# Fitting a nanobody to the strands of an S24 family peptidase

A protein surface made of strands and loops poses a mixed chemical problem. Its aromatic side chains offer greasy area to bury, but among them lie backbone groups and charges that are costly to strip of water. A binder has to settle both accounts with one shape. Here the surface belongs to an S24 family peptidase from Oxalobacter vibrioformis, and the binder is a nanobody.

Target sequence: MNRNSSFLFRVAGDSMEGVGIFDGDVIVVDKSIEPRHNMIVVAVIDGGFTVKRLFKKEKIVRLIPENPKYDPIDFHEGQEMQVWGVVTSCIRKLF

Starting nanobody: QVQLQESGGGLVQAGGSLRLSCAASGNIPVNLILGWYRQAPGKEREFVAAIDNDGDTSYADSVKGRFTISRDNAKNTVYLQMNSLKPEDTAVYYCASINLGYWGQGTQVTVSS

Here is the predicted structure of the unmutated complex.
């Protein structure tokens, strides 16, 4: 892990609760890691920055929340999604 | 903590230009992503543009080609150059530390027809 390529993000919202990432957590995000299927990523979409699980197989790209309250975000031909970085760890302050 | 102060808002005619500034102060981490959101009356706050320490940028589709975000690391200041302004660009523009969740107080931009 390259410390110059990693950013701390404060998590807002509850879309990733199913994998133990909660509102107020701090995630470590590494820009140098090539995003691969099933990694948790920070992505930039038209609505801004978001934390999701990446589905990437063949021609299909989706951003999948880890909370059944929310729908996946599908991407079609001509739409752009930028994976900004890969989530490598989650830090939670307990007191 | 990071404090963010916007400036440069105002009234401008359609087709005109305006440059917003956002100065960051306080305990500024090395890996800070600064950006702009805007909120028009009765609408949700929407992403406009972002820039990181390396100069990598992202833009909302609605502003691509008209707005340019830039950064002066020596001054810890981010700029939003807004060209070819339209009445639908009218909004309060907020500077944000996107990765850390700090927000400025906002600056009004009004584009008259």
């Amino acid at each position: 892990m390259n410390r110059n390529s990693s950013f701390l993000f404060r998590v807002a919202g509850d879309s990733m609760e199913g994998v133990g990432i909660f509102d107020g957590d701090v995630i470590v995000v590494d820009k140098s890691i090539e995003p691969r299927h099933n990694m948790i990523v920070v992505a930039v979409i038209d609505g801004g920055f978001t934390v999701k699980r990446l589905f990437k197989k063949e021609k299909i790209v989706r951003l999948i929340p880890e909370n059944p309250k929310y729908d996946p975000i599908d991407f079609h031909e001509g739409q752009e999604m930028q994976v900004w970085g890969v989530v490598t760890s989650c830090i939670r302050k307990l007191f | 903590q990071v404090q963010l102060q916007e400036s440069g808002g105002g009234l401008v005619q359609a087709g005109g230009s305006l440059r917003l500034s956002c100065a960051a102060s306080g305990n500024i981490p090395v890996n800070l992503i600064l950006g702009w959101y805007r909120q028009a009356p009765g609408k949700e706050r929407e992403f406009v543009a972002a820039i990181d320490n390396d100069g990598d940028t992202s833009y909302a589709d609605s502003v691509k080609g008209r707005f340019t975000i830039s950064r002066d690391n020596a001054k810890n200041t981010v700029y939003l150059q807004m060209n070819s302004l339209k009445p639908e660009d009218t909004a309060v523009y907020y500077c944000a530390s996107i990765n850390l969740g700090y927000w400025g107080q906002g600056t009004q931009v009004t584009v008259s027809s």

Numbering runs sequentially along each chain and follows no antibody scheme. The nanobody's three binding loops, CDR1 to CDR3, and part of its framework cover a patch that includes target F7, F9, V44, F49 and W84. In each round, a script makes one change to the working design, the best so far. All structures and shifts in binding described here come from computation, with nothing measured.

## 1. What does N99->D do in CDR3?

Binder N99 hydrogen-bonds to the backbone of target L8, rests against F9 and pairs backbone to backbone with R10. Aspartate has a similar shape but a negative charge.

Result: Predicted binding is far weaker, and N99 stays. The variant cannot be placed reliably on the target. A likely reason is that aspartate's side chain cannot donate a hydrogen bond to the strand's backbone.

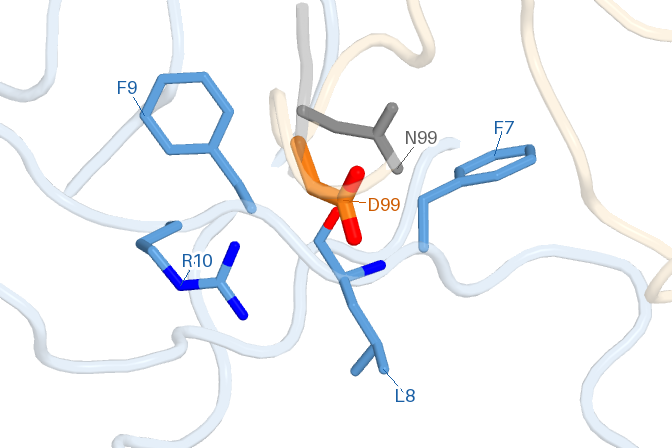
N99->D beside target F7, L8, F9 and R10, with the old side chain gray, the new one orange and target residues blue. Each close-up shows one of several predicted models, with close polar atoms joined by dashes; the discussion ignores those that don't recur across predictions.

## 2. How does L32->M fare in CDR1?

Binder L32 only grazes target F7. Methionine is similarly greasy, but unbranched.

Result: The ranking is about the same, so leucine remains. Methionine also just brushes F7, probably too lightly for its shape to count.

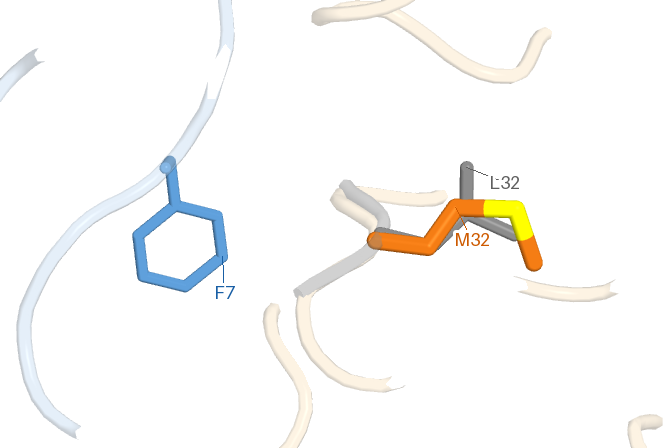
L32->M next to target F7.

## 3. What happens with S58->A?

In CDR2, binder S58 sits against target V44 and hydrogen-bonds to Q82. Alanine removes its hydroxyl.

Result: This is a predicted gain, and A58 enters the working design. Alanine keeps the V44 contact without the hydrogen bond, while binder D56 now leans on target W84. The hydroxyl may have cost more in lost water contacts than its bond repaid.

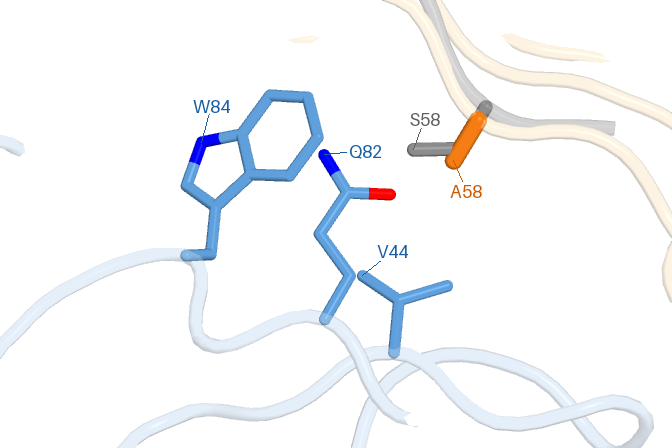
S58->A among target V44, Q82 and W84.

## 4. What does D52->I do in CDR2?

Binder D52 lies against target F7 and W84 and forms a salt bridge with target K31. Isoleucine replaces the acid with a branched hydrocarbon.

Result: The variant ranks far lower and is dropped. No dependable bound arrangement emerges. Despite the aromatic neighbors, this position seems to need a partner for the lysine's charge.

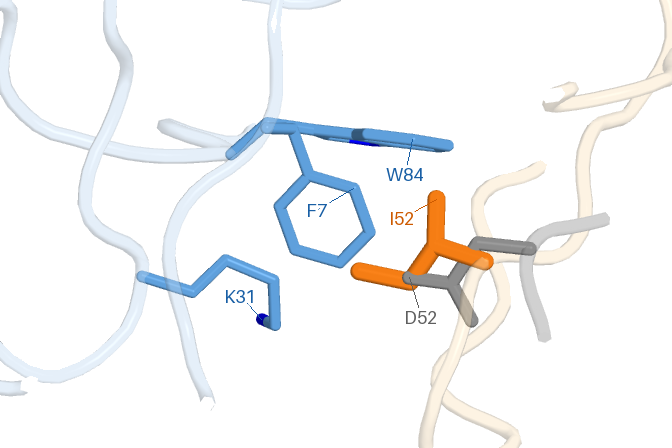
D52->I with target F7, K31 and W84.

## 5. Does P29->G matter?

Binder P29, in CDR1, makes no lasting contact with the target. The change swaps the most constrained backbone for the most flexible.

Result: Predicted binding is stronger, and G29 is carried forward with A58. Glycine makes no lasting contact either, so contacts do not explain the gain. The loop may simply settle more easily without the proline ring.

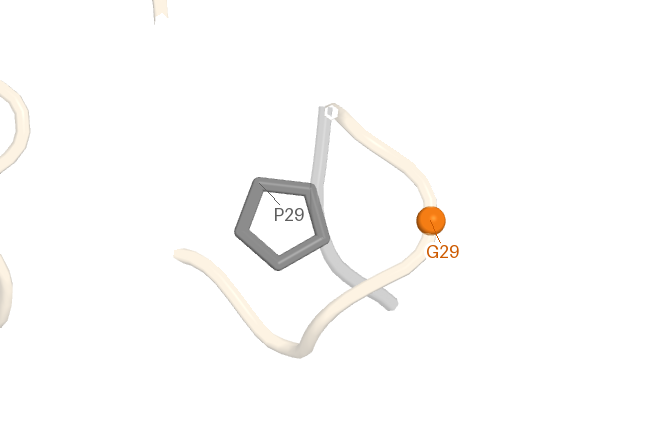
P29->G, with no target residue near enough to draw.

## 6. How does A58->S fare with G29 in place?

Binder A58 touches target V44. This change restores the original serine.

Result: The design ranks lower, so alanine stays. Serine keeps V44 and recovers the hydrogen bond to target Q82, and binder K64 gains a salt bridge to target E80. As in round 3, the position appears to prefer a nonpolar group, even though serine brings more polar contacts.

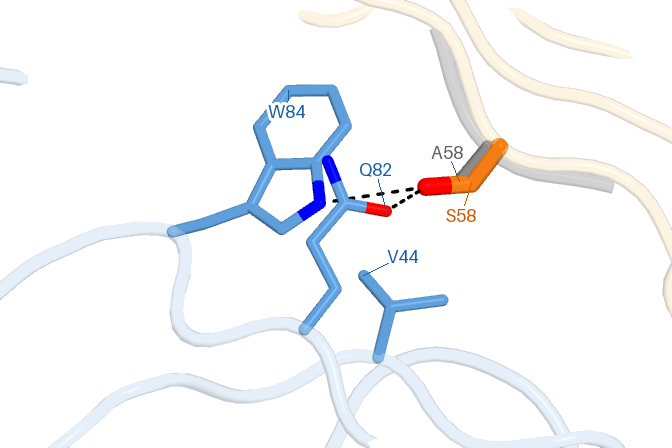
A58->S near target V44, Q82 and W84.

## 7. What comes of L32->I?

Binder L32 has only its glancing contact with target F7. Isoleucine moves the side chain's branch closer to the backbone.

Result: Predicted binding is essentially unchanged, and the working design keeps leucine. Isoleucine skims F7 just as lightly, suggesting that these greasy side chains are interchangeable here.

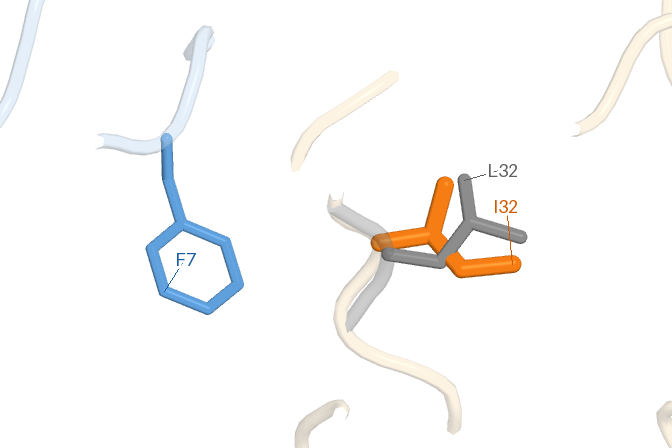
L32->I alongside target F7.

## 8. What does I98->P do in CDR3?

Binder I98 rests on target F49. Proline is also nonpolar, but it is smaller and restricts the backbone.

Result: The change is a predicted loss, and I98 is retained. Proline still touches target F49, but the binder's framework residue F47 no longer does. A new salt bridge from binder K64 to target E80 does not compensate. The likely cost is looser packing around the F49 ring.

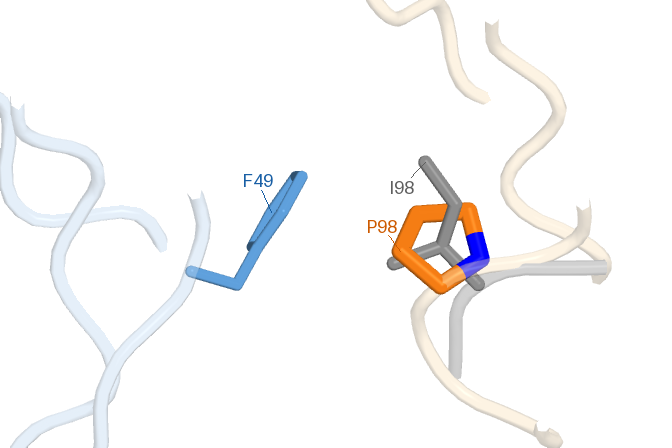
I98->P against target F49.

## 9. How does the interface respond to A58->Y?

Binder A58 presents a lone methyl group to target V44. Tyrosine puts an aromatic ring and a hydroxyl there.

Result: Predicted binding is much weaker, and the change is discarded. Tyrosine reaches target V44, F49, Q82 and W84, and hydrogen-bonds to W84. Meanwhile binder D52 loses its packing against target F7 and W84. The ring probably wins its own contacts by displacing a neighbor.

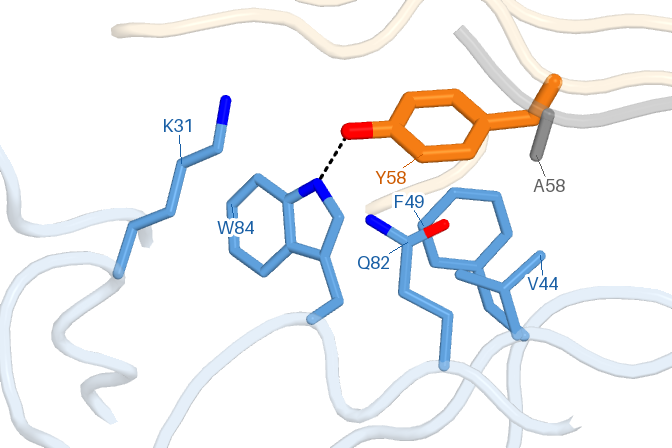
A58->Y amid target K31, V44, F49, Q82 and W84.

## 10. Where does A58->N rank?

The same alanine, against target V44, now becomes a medium-sized polar amide.

Result: It ranks far lower, leaving A58 in place. Asparagine touches V44 and hydrogen-bonds to target Q82, but binder D52 no longer packs against target W84. Target E80 gains a salt bridge with binder K64 while coming close to the like charge of binder D61. Taken together, the variants suggest that both bulk and polarity are costly at position 58.

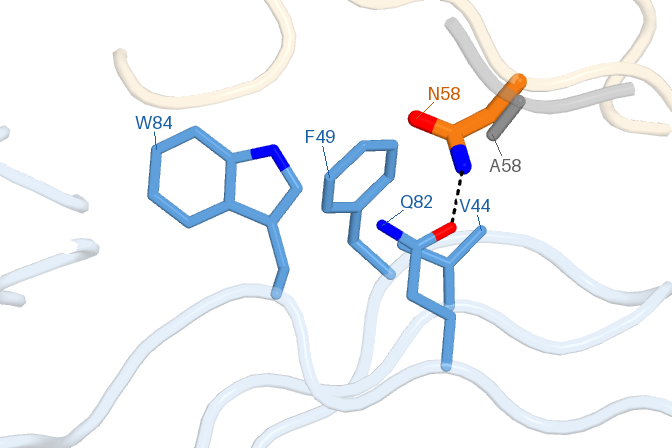
A58->N with target V44, F49, Q82 and W84.

## 11. What does L32->M do in the current design?

Binder L32 still sits at the fringe of target F7. Methionine returns, this time with G29 and A58 present.

Result: The prediction again holds level, and the change is not kept. Methionine's contact with F7 remains marginal, so the other changes seem not to have given it a new role.

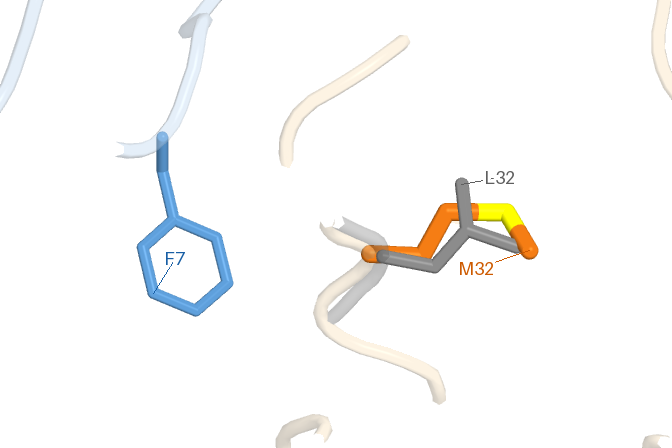
L32->M beside target F7.

## 12. What happens with D52->F?

Binder D52 now hydrogen-bonds to target W84, besides touching F7 and W84 and pairing with target K31. Phenylalanine offers those aromatic neighbors another ring.

Result: The predicted loss is large, and D52 stays. The complex is too uncertain to read contacts from. Phenylalanine can supply neither the salt bridge nor the hydrogen bond, which plausibly outweighs any stacking.

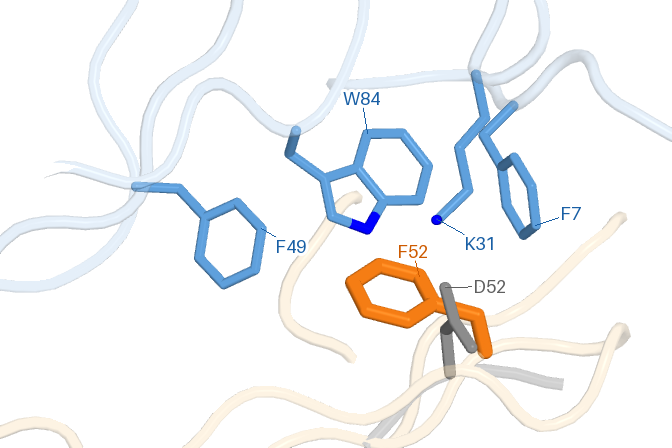
D52->F among target F7, K31, F49 and W84.

## 13. How does L32->N fare?

Binder L32, in faint contact with target F7, gives way to a neutral polar residue of similar shape.

Result: The variant ranks higher, and N32 joins G29 and A58 in the working design. Asparagine itself hardly meets F7, but neighboring binder N31 gains a hydrogen bond to the backbone of target R3. The benefit may therefore be indirect, through the way CDR1 sits.

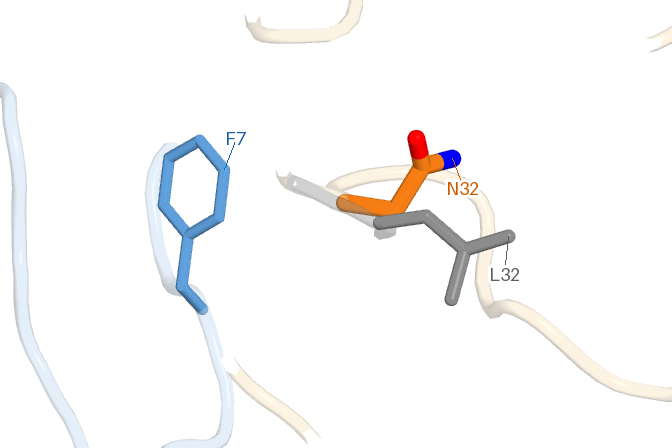
L32->N near target F7.

## 14. What comes of D52->W?

Binder D52 holds its salt bridge to target K31, its packing against F7 and W84, and its hydrogen bond to W84. Tryptophan is much larger and can donate a hydrogen bond.

Result: Predicted binding is far weaker, so the aspartate remains. Tryptophan touches all three target residues but makes neither polar interaction. Binder A58 also leaves target V44, and binder D61 approaches the like charge of target E80. Crowding probably compounds the loss of charge.

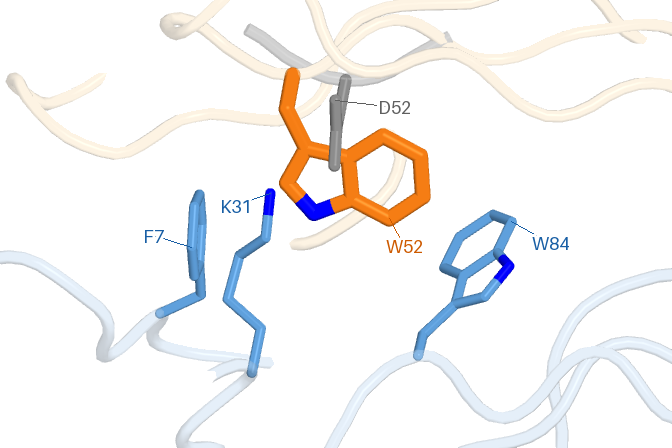
D52->W against target F7, K31 and W84.

## 15. Where does D52->T rank?

Threonine is polar, uncharged and close in size to binder D52, which sits among target F7, K31 and W84.

Result: It ranks much lower and is set aside. Threonine still touches F7 and W84, but the salt bridge and hydrogen bond are gone. Target W84 also trades its contact with binder D56 for one with binder A58. Since even a small replacement fares poorly, the missing carboxylate is the likeliest common cause at this position.

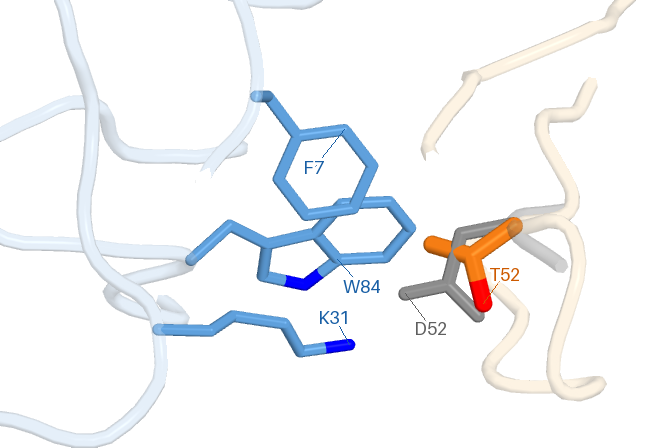
D52->T beside target F7, K31 and W84.

## 16. What does N32->K do?

Binder N32 only skims target F7. Lysine is longer and positively charged.

Result: Predicted binding is weaker, and N32 is kept. Lysine grazes F7 too, and the contacts offer no explanation. Asparagine's advantage seems more specific than simply being hydrophilic.

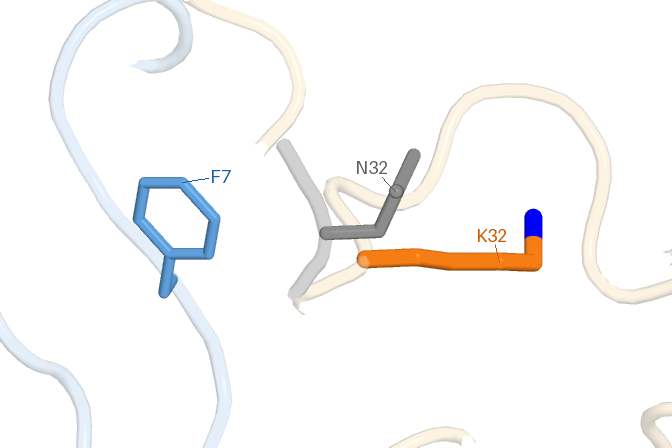
N32->K next to target F7.

## 17. Does T57->V matter?

In CDR2, binder T57 hydrogen-bonds to target Q82 through its backbone. Valine keeps the side chain's shape, with a methyl in place of the hydroxyl.

Result: There is no clear predicted gain or loss, so T57 stays. Valine lightly brushes target Q82 and W84, and the hydrogen bond disappears, suggesting that it contributes little on balance.

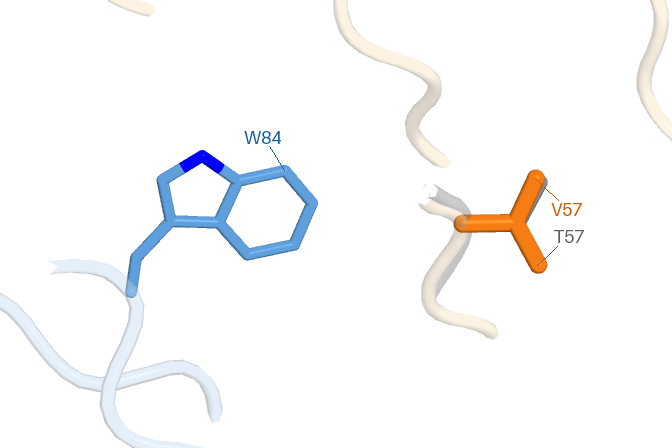
T57->V near target W84.

## The resulting design

The best design carries P29->G + L32->N + S58->A. It ranks far higher than the starting nanobody, and its interface is predicted with confidence.

Final sequence: QVQLQESGGGLVQAGGSLRLSCAASGNIGVNNILGWYRQAPGKEREFVAAIDNDGDTAYADSVKGRFTISRDNAKNTVYLQMNSLKPEDTAVYYCASINLGYWGQGTQVTVSS

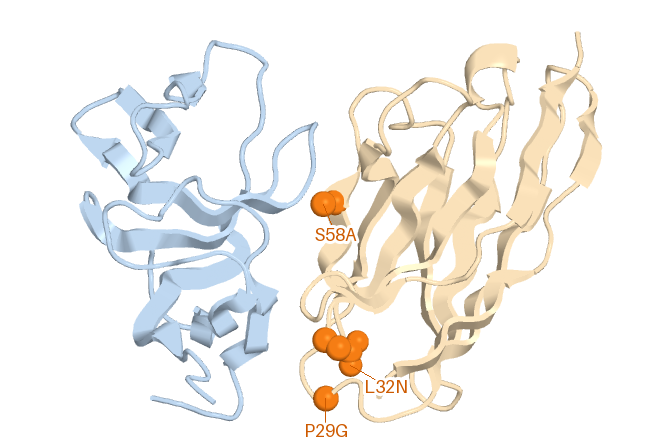
The whole final complex, with the target pale blue, the binder pale orange and the side chains that differ from the start as orange spheres.

## What this target wants from a binder

The predictions favor nonpolar cover for the target's aromatic patch, held in place by specific polar groups. Binder I33 contacts target F7, F9, F49 and W84, while binder F47, A50 and I98 gather around target F49. Of these, only position 98 is varied, and isoleucine outranks proline.

Two polar positions stand out. Binder 52 favors aspartate, which joins binder D54 and D56 around target K31 and hydrogen-bonds to target W84. Binder 99 strongly favors a neutral amide over an acid beside the backbone of target L8.

Elsewhere, the preferences are for a small nonpolar alanine at binder 58 against target V44, glycine over proline at 29, and asparagine at 32. The last two have little or no direct contact and may help by positioning CDR1, where binder N31 hydrogen-bonds to the backbone of target R3, N4 and S6.

The predictions argue against uncharged replacements at binder 52, an acid at 99, bulky or polar groups at 58, proline at 98 and lysine at 32. They also caution against judging a change by its added contacts, since several variants gain a hydrogen bond or salt bridge and still rank lower.